Tuning a nanobody against a Streptomyces SCP domain

The target is an SCP domain-containing protein from Streptomyces: MTSNDLLATAAQRHSADMASRDYFSHTSPDGTDPGDRITAAGYRWSTYGENIAKGQRTPADVMKSWMDSPGHRANILNCSFKEMGIGKQDSGGGPVWTQKFGAR

The starting binder is a nanobody, numbered sequentially along its chain: QVQLVESGGGLVQAGGSLRLSCAASGSISSFDGLGWYRQAPGKERELVAAITIARGPTYYADSVKGRFTISRDNAKNTVYLQMNSLKPEDTAVYYCAANSDREMKIYWGQGTQVTVSS

Predicted structure:
């Protein structure tokens, strides 16, 4: 998988939104889902995925937690995804992380 | 608190089939990921198959693609693993697992033994 700036932008926006509005979900309070967010960032996709996490302090810690979890590990290992981006937002309750995956 | 209980393991000859079931004590629609892991003696636990809740294709490990199928029945709160064309190297303890992002928690079953004889 290679980095993609549009996926990273969508990931950072979602982490910032979760921190600012104090929620932790793939779906925003407005009903916006992960596909909507990467579309809004300008990413044209045939498939997508998303991992979220809260509280881990370092990239290594968050990757370990995701790799220990079946749904999160599945996204990371899935060869259908060609591109990814990651975002992190510090908050009072600890960092909030978003990882976005896609293929065009 | 959710409990996961696997069943359907056993002894089977190579080329045969088994269907594993994982019954949850609560609603499986509340989880963000559902999966099957396996662990053979002396090896690390590996993810075999997984369903992510809304966000991409079902995952299969390369060693089982085309032979295993993961599925779920939300009404019965059950996750299945259909295992066809079984090989001796599929011998392992199979564990059902589920992650809840809201609870930041992973639930594990106690495991079911699958033994494939040559």
């Amino acid at each position: 998988m290679t980095s993609n700036d549009l996926l990273a932008t969508a990931a950072q926006r979602h982490s910032a939104d979760m921190a600012s509005r104090d929620y932790f979900s793939h779906t925003s309070p407005d009903g916006t889902d992960p596909g909507d967010r990467i579309t809004a960032a300008g990413y044209r996709w045939s498939t997508y995925g998303e991992n979220i996490a809260k509280g881990q302090r370092t990239p290594a810690d968050v990757m370990k937690s995701w790799m220990d979890s079946p749904g999160h590990r599945a996204n990371i290992l899935n060869c259908s995804f060609k591109e990814m981006g990651i975002g992190k937002q510090d908050s009072g309750g600890g960092p909030v992380w978003t990882q976005k995956f896609g293929a065009r | 608190q959710v409990q996961l209980v696997e069943s359907g393991g056993g002894l089977v000859q190579a080329g045969g089939s088994l269907r594993l079931s994982c019954a949850a004590s609560g609603s499986i629609s509340s989880f963000d990921g559902l999966g099957w892991y396996r662990q053979a003696p002396g090896k690390e636990r590996e993810l075999v198959a997984a369903i992510t809740i809304a966000r991409g294709p079902t995952y299969y490990a390369d060693s089982v693609k085309g032979r295993f199928t993961i599925s779920r029945d939300n009404a019965k709160n059950t996750v299945y693993l259909q295992m066809n064309s079984l090989k001796p190297e599929d011998t392992a303890v199979y564990y059902c697992a589920a992650n809840s992002d809201r609870e930041m928690k992973i639930y594990w079953g106690q495991g079911t033994q699958v033994t494939v004889s040559s």

All structures and binding outcomes here are computational predictions, and none has been measured.

Is it bad news for binding to change the binder's glycine 33 and isoleucine 106 both to asparagine? Gly33 in CDR1 grazes the target's Pro70 and Gly71, while Ile106 in CDR3 rests against its Asp68 and Ser69. Yes, predicted binding falls, and the starting design stays as the parent. The mutant has no reliable pose, and either crowding at 33 or lost nonpolar contact at 106 could be responsible.

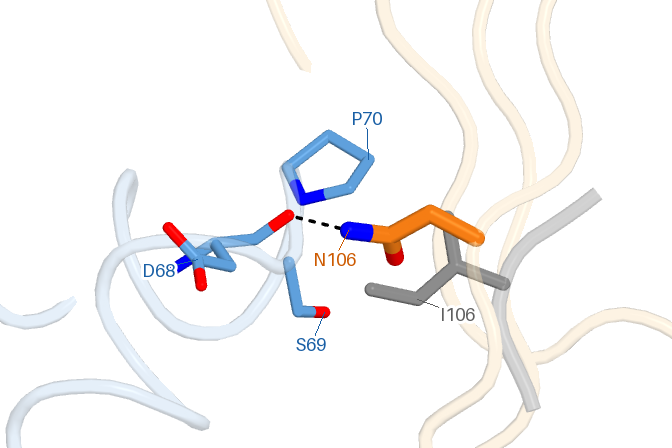
Isoleucine 106 to asparagine beside target Asp68, Ser69 and Pro70, with the old side chain gray, the new one orange and target residues blue. These views use one predicted model apiece and draw its polar contacts as dashes; the text goes by what most predictions agree on, which may be fewer bonds.

Could changing threonine 52 to valine strengthen binding? This CDR2 residue sits against the target's Gly71. Yes, it is predicted to, and this mutant becomes the parent. Valine keeps the same contact while trading a hydroxyl for a methyl group, which may suit a snug spot against a helix, though the contacts themselves don't explain the gain.

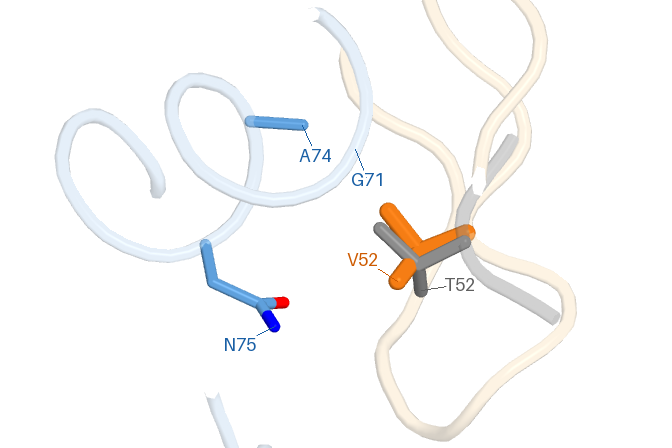
Threonine 52 to valine, with target Gly71, Ala74 and Asn75.

What happens when glycine 35 goes to asparagine and alanine 54 to tryptophan? Gly35 in CDR1 just brushes the target's Pro70, and Ala54 in CDR2 has no consistent partner. Predicted binding becomes much weaker, so the parent stays. The model cannot place this mutant with confidence. Both mutations add bulk, and either might crowd the interface or distort the binder.

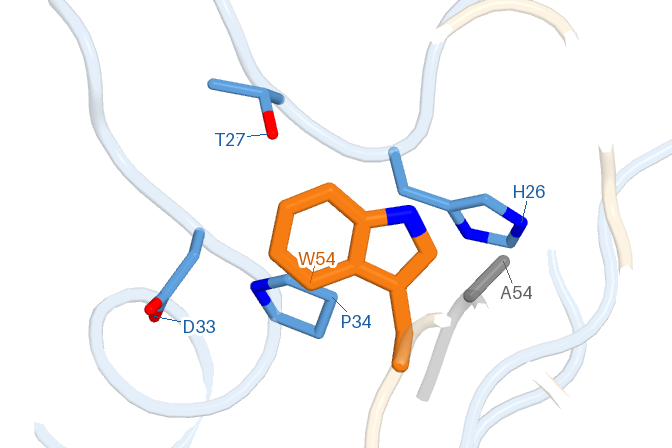
Alanine 54 to tryptophan, with target His26, Thr27, Asp33 and Pro34.

True or false: aspartate 32 to valine, together with tyrosine 59 to threonine, would raise affinity? Asp32 in CDR1 lightly touches the target's His26, while Tyr59 in CDR2 lies across its Ala74, Leu77 and Asn78. False; predicted affinity drops sharply, and both mutations are discarded. No dependable pose emerges. Threonine is probably too short to cover the helix surface as an aromatic ring does, but Val32 may contribute too.

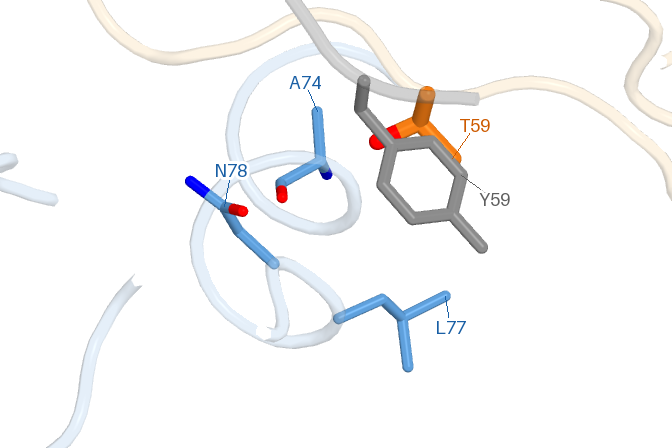
Tyrosine 59 to threonine, with target Ala74, Leu77 and Asn78.

Does changing proline 57 to isoleucine and asparagine 99 to glutamine disrupt association? Pro57 in CDR2 leans on the target's Phe81. Asn99 in CDR3 contacts its Ser69 and Pro70, hydrogen bonding to Ser69 and the Gly71 backbone. No, association is predicted to improve, and both mutations join the parent.

Ile57 still meets Phe81. Gln99 keeps the old hydrogen bonds and also bonds to the side chain and backbone of His72, plausibly thanks to its extra methylene. Elsewhere, the binder's Tyr37 gains a hydrogen bond to the Asp68 backbone and its Ala50 settles against Pro70. Its Leu47 loses touch with Ala74, and the backbone of its Arg55 gives up bonds to Glu50 and Asn75. The richer network at 99 is an appealing explanation, but neither mutation is tested alone.

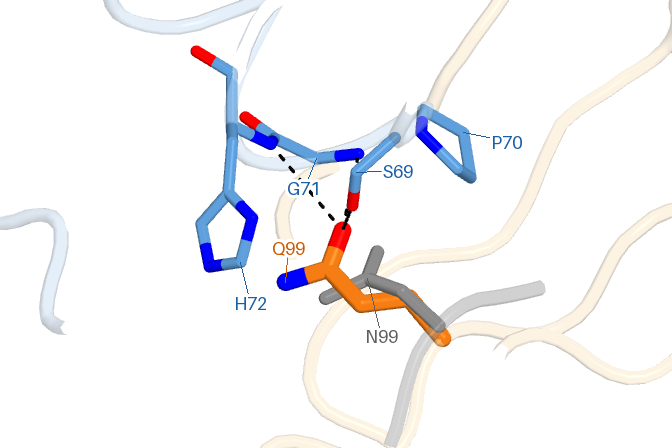
Asparagine 99 to glutamine, with target Ser69, Pro70, Gly71 and His72.

Would methionine 104 to asparagine make the binder better? Met104 in CDR3 rests on the target's Phe24 and Lys54. Probably not; predicted binding looks about the same, and the parent keeps methionine. Asn104 only skims Lys54, while the binder's Ile57 picks up contact with Asn78. Methionine's packing may be worth little, or the gain elsewhere may offset its loss.

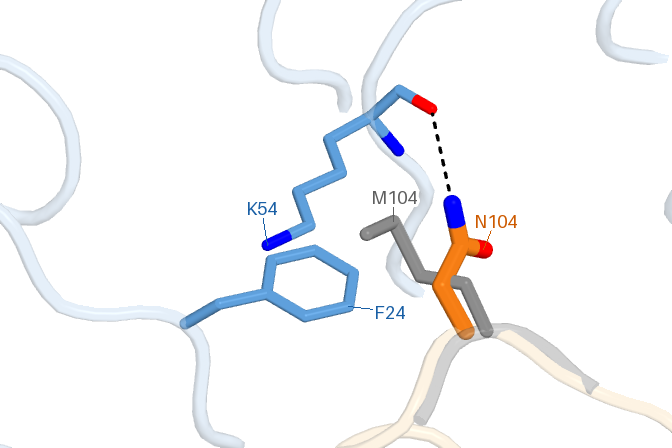
Methionine 104 to asparagine, with target Phe24 and Lys54.

Is isoleucine 57 to glutamate bad news for binding? Ile57 lies against the target's Phe81. Yes, the model favors the parent, which is retained. Glu57 makes only glancing contact with Thr47, Asn75, Asn78 and Phe81. A carboxylate prefers water to an aromatic ring, which may be why nonpolar proline and isoleucine both sit more closely here.

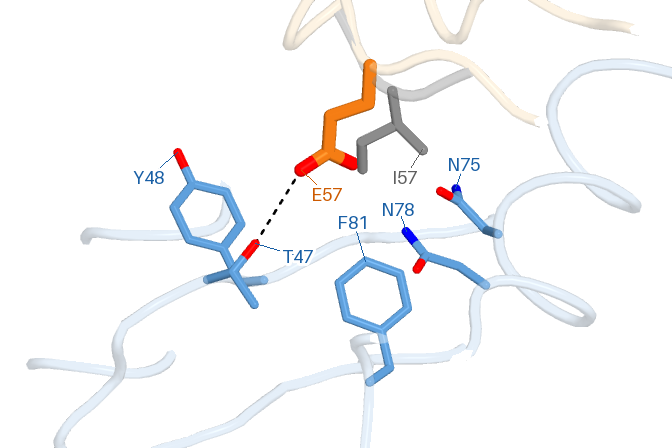
Isoleucine 57 to glutamate, with target Thr47, Asn75, Asn78 and Phe81.

Could aspartate 32 to tyrosine, paired with valine 52 to serine, boost binding? Asp32 is at the fringe of the target's His26, and Val52 presses on its Gly71. No, the pair is predicted to weaken binding a great deal, and neither is kept. The mutant's placement is uncertain. Serine lacks the branch that valine and threonine share and may leave a gap, or the large tyrosine may not fit.

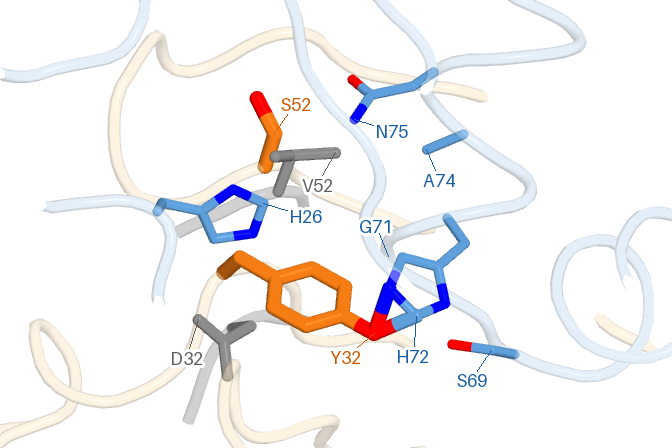
Aspartate 32 to tyrosine and valine 52 to serine, with target residues including His26, Gly71 and His72.

What consequence does glutamine 99 to leucine have? Gln99 nestles against the target's Pro70, Gly71 and His72, with hydrogen bonds to Ser69, His72 and the backbone at the start of that helix. Modelled binding becomes far weaker, so glutamine stays. This single mutation leaves no convincing pose. Leucine is similar in size but its side chain cannot hydrogen bond, suggesting that the site needs the amide common to asparagine and glutamine.

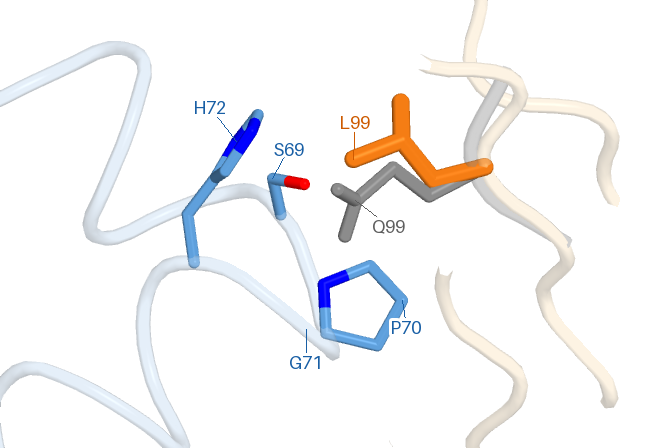
Glutamine 99 to leucine, overlaid on the parent's pose, with target Ser69, Pro70, Gly71 and His72.

True or false: changing aspartate 32 and arginine 55 both to glutamate would boost affinity? Asp32 brushes the target's His26. Arg55 in CDR2 lies along its Tyr48, hydrogen bonding to both side chain and backbone. False; computed affinity falls steeply, and the parent stands. Glu32 has no stable contact, and Glu55 trades the Tyr48 interactions for a hydrogen bond to the Glu50 backbone. Losing arginine's grip and putting negative charge near an acidic residue could explain this, though Glu32 cannot be cleared.

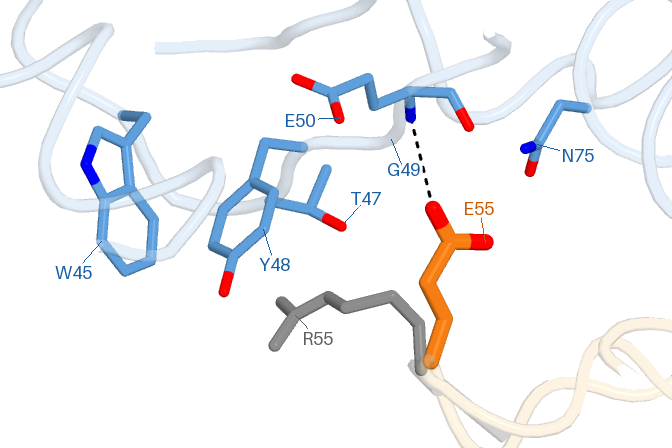
Arginine 55 to glutamate, with target residues including Tyr48 and Glu50.

Does aspartate 101 to asparagine disrupt association? Asp101 in CDR3 hydrogen bonds to the target's His26 and His72. Yes, association is predicted to suffer badly, and aspartate is retained. Asn101 still bonds to both histidines, so the contacts alone don't account for the drop. The likely difference is charge: a carboxylate accepts stronger hydrogen bonds than a neutral amide, especially if a histidine is protonated.

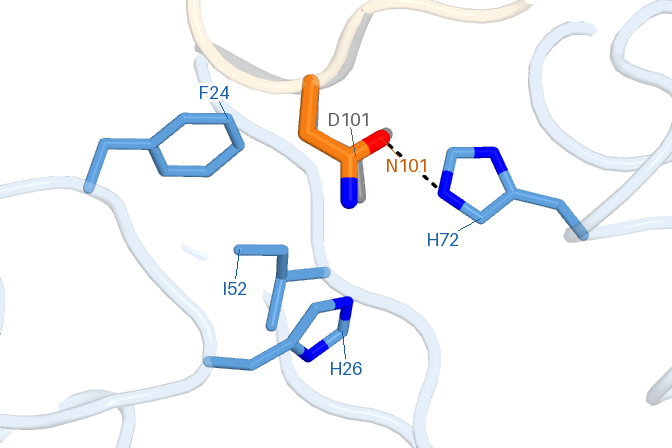
Aspartate 101 to asparagine, with target Phe24, His26, Ile52 and His72.

Would aspartate 101 to serine make a better binder? The parent's side chain bridges the target's His26 and His72. Probably not; the prediction is far worse, and the parent is unchanged. This time even the pose is in doubt. Serine is neutral like asparagine and also shorter, so it probably lacks both the charge and the reach to link the histidines.

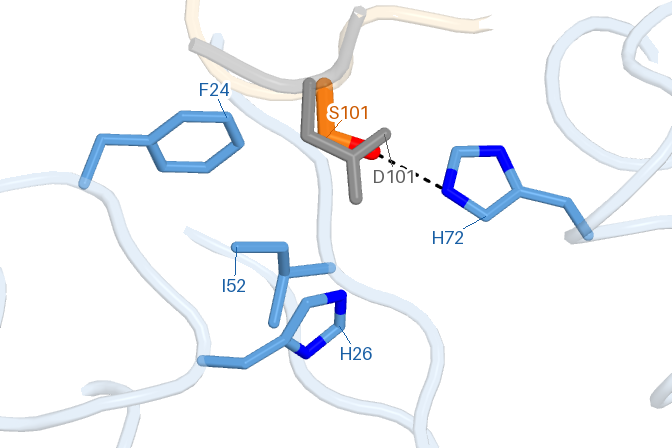
Aspartate 101 to serine, with target Phe24, His26, Ile52 and His72.

Is it bad news to change glycine 33 and leucine 34 both to threonine? These CDR1 neighbors graze the target's Pro70, and Gly33 also skims Gly71. Yes, expected binding is much poorer, and both mutations are dropped. The model finds no trustworthy arrangement. A branched side chain at 33 may strain or crowd the loop, while position 34 usually points into a nanobody's core, where threonine would replace leucine poorly.

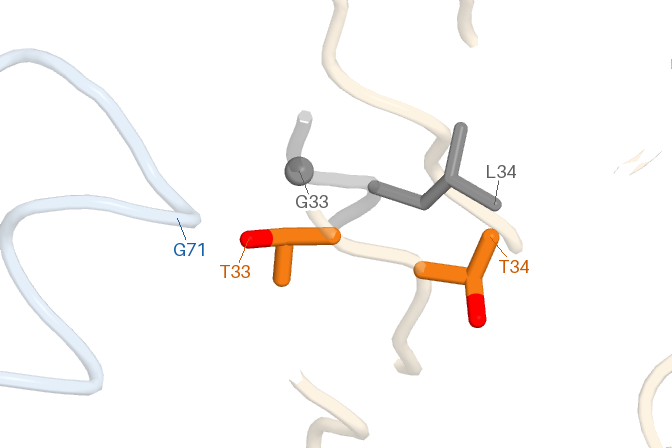
Glycine 33 and leucine 34 each changed to threonine, with target Gly71.

Could glutamine 99 to tyrosine, combined with aspartate 101 to serine, improve binding? Gln99 hydrogen bonds to the target's Ser69, Gly71 and His72, and Asp101 to its His26 and His72. No, computed binding is far weaker, so the parent stays. There is no credible pose. Ser101 does similar damage alone, so all we learn about Tyr99 is that it offers no rescue.

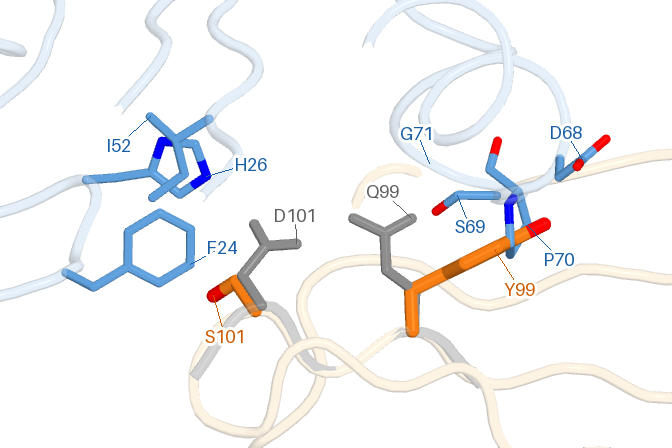
Glutamine 99 to tyrosine and aspartate 101 to serine, overlaid on the parent's pose, with target residues including His26, Ser69, Pro70 and Gly71.

What follows from changing aspartate 32 to glutamate and glycine 35 to leucine? Asp32 makes slight contact with the target's His26, as Gly35 does with its Pro70. Predicted binding weakens greatly, and neither mutation is carried forward. The mutant cannot be placed reliably. Since the earlier Glu32 mutant still had a pose, Leu35 is the likelier suspect, perhaps because it fills room that Pro70 needs.

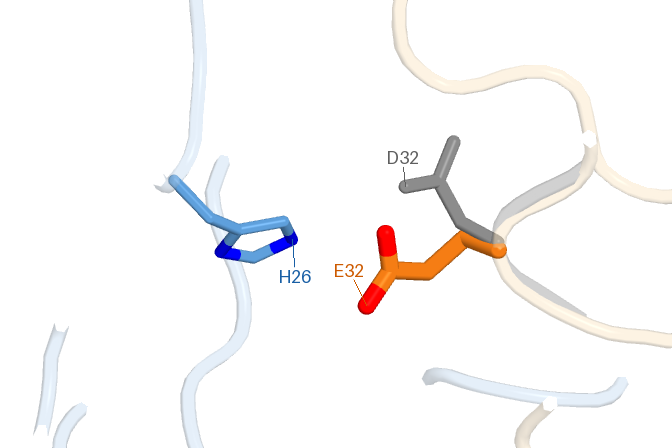
Aspartate 32 to glutamate, overlaid on the parent's pose, with target His26.

True or false: returning valine 52 to threonine while changing methionine 104 to arginine would raise affinity? Val52 touches the target's Gly71, and Met104 its Phe24 and Lys54. True, predicted affinity rises substantially, and this mutant becomes the parent.

Thr52 keeps the Gly71 contact, and Arg104 lies against Phe24 but no longer against Lys54. The binder's Ile57 now also meets Ala74 and Asn78, and its Asp101 meets Ile52, hinting at a closer overall fit. Arginine's flat, positively charged tip can pair well with an aromatic ring. That makes it a tempting explanation, particularly as valine beat threonine earlier, but the gain belongs to the pair.

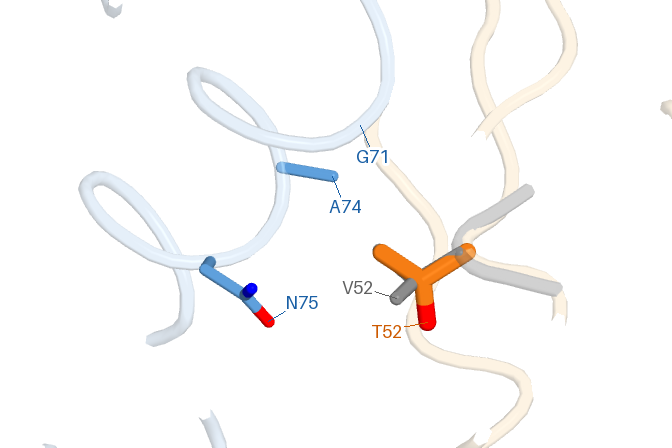
Valine 52 to threonine, with target Gly71, Ala74 and Asn75.

Does arginine 102 to leucine disrupt association? Arg102 in CDR3 only skims the target's Phe24. Yes, modelled association is weaker, and arginine stays. Leu102 touches Phe24 just as lightly, so the contacts offer no explanation. Arginine may help through its charge or by supporting the loop's shape.

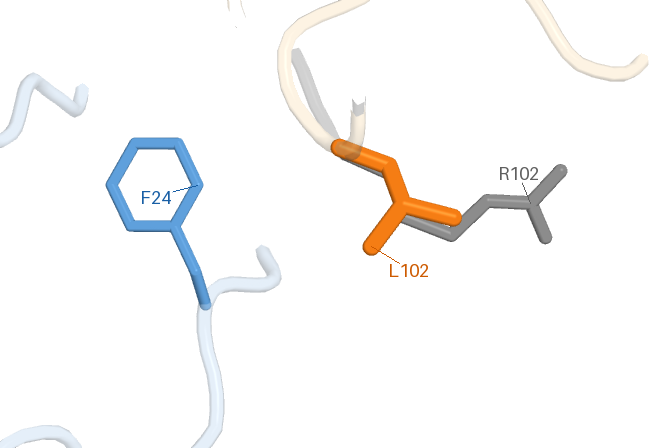
Arginine 102 to leucine, with target Phe24.

Would glycine 33 to serine, along with arginine 104 back to methionine, improve the binder? Gly33 brushes the target's Gly71, and Arg104 rests on its Phe24. Probably not; it looks far worse in the prediction, and the parent is kept. No firm pose is found. Earlier designs dock with Met104, which casts suspicion on crowding by Ser33, although losing arginine may add to the predicted drop.

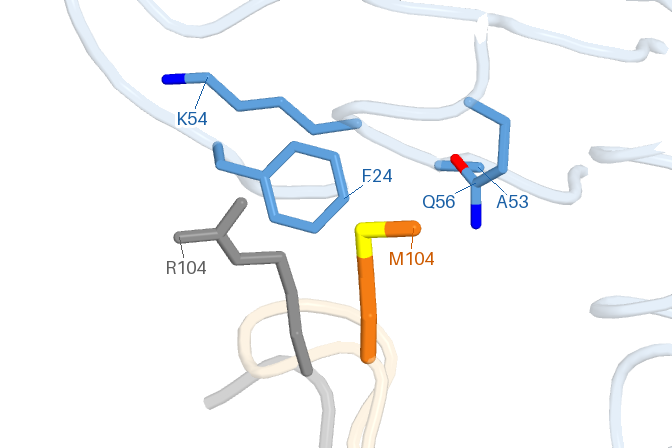
Arginine 104 to methionine, overlaid on the parent's pose, with target Phe24, Ala53, Lys54 and Gln56.

Is glycine 35 to glutamine, together with arginine 55 to lysine, bad news for binding? Gly35 grazes the target's Pro70, while Arg55 lies on its Tyr48 and hydrogen bonds to that residue's backbone. Yes, predicted binding is much worse, and both mutations are set aside. The pose is unresolved. Lysine keeps the charge but lacks arginine's flat hydrogen bonding group, and glutamine adds bulk near Pro70; either could be the cause.

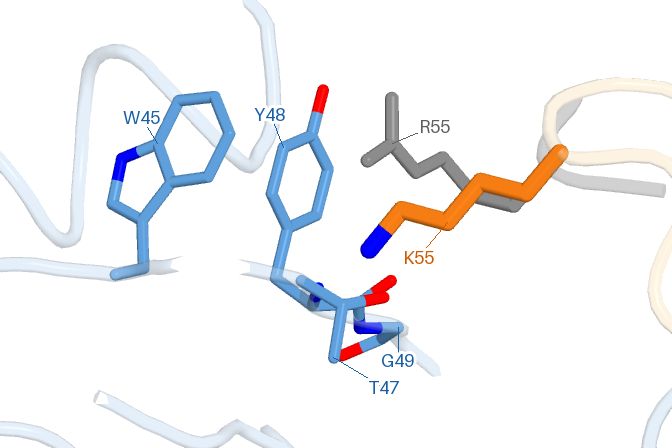
Arginine 55 to lysine, overlaid on the parent's pose, with target Trp45, Thr47, Tyr48 and Gly49.

The best design overall carries proline 57 to isoleucine, asparagine 99 to glutamine and methionine 104 to arginine, with threonine restored at 52. It is predicted to bind far better than the start, with a confidently modelled interface.

Its sequence is: QVQLVESGGGLVQAGGSLRLSCAASGSISSFDGLGWYRQAPGKERELVAAITIARGITYYADSVKGRFTISRDNAKNTVYLQMNSLKPEDTAVYYCAAQSDRERKIYWGQGTQVTVSS

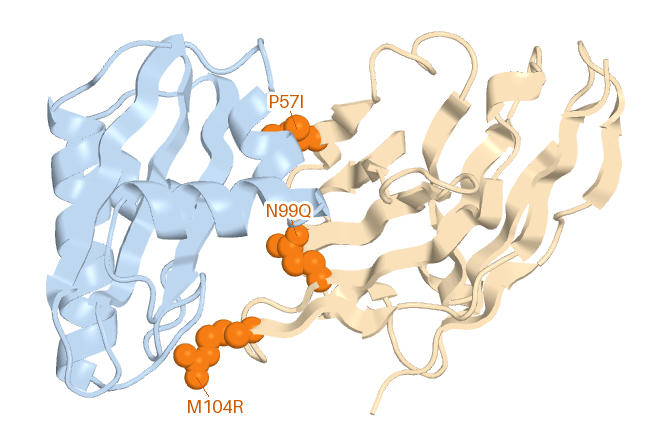
The final complex, with the target pale blue, the binder pale orange and side chains that differ from the start as orange spheres.

So what does this target want? The predictions most clearly favor precise polar chemistry around its histidines: a negatively charged aspartate at binder position 101 between His26 and His72, and an amide at 99, glutamine in the best design, bonding to Ser69 and the helix start at Gly71 and His72. Neutral replacements at 101 and leucine at 99 are predicted to be very costly.

Around that center, the predictions favor covering the target's helix, with a small branched residue at binder position 52 against Gly71, Tyr59 across Arg73, Ala74 and Leu77, and a nonpolar residue at 57, rather than an acid, against Phe81. The best design also places Arg55 on the target's Tyr48 and Arg104 on its Phe24, and keeps Arg102 nearby. The binder's Tyr37, Leu47, Ala50 and Ile106 complete the fit around the target's Asp68, Ser69, Pro70 and Arg73.

Finally, the predictions favor leaving CDR1 alone, particularly Gly33 and Gly35. Every mutant touching that loop fares worse, though always with a second mutation present, so the caution is provisional. A residue that makes little contact may be leaving just the room the target needs.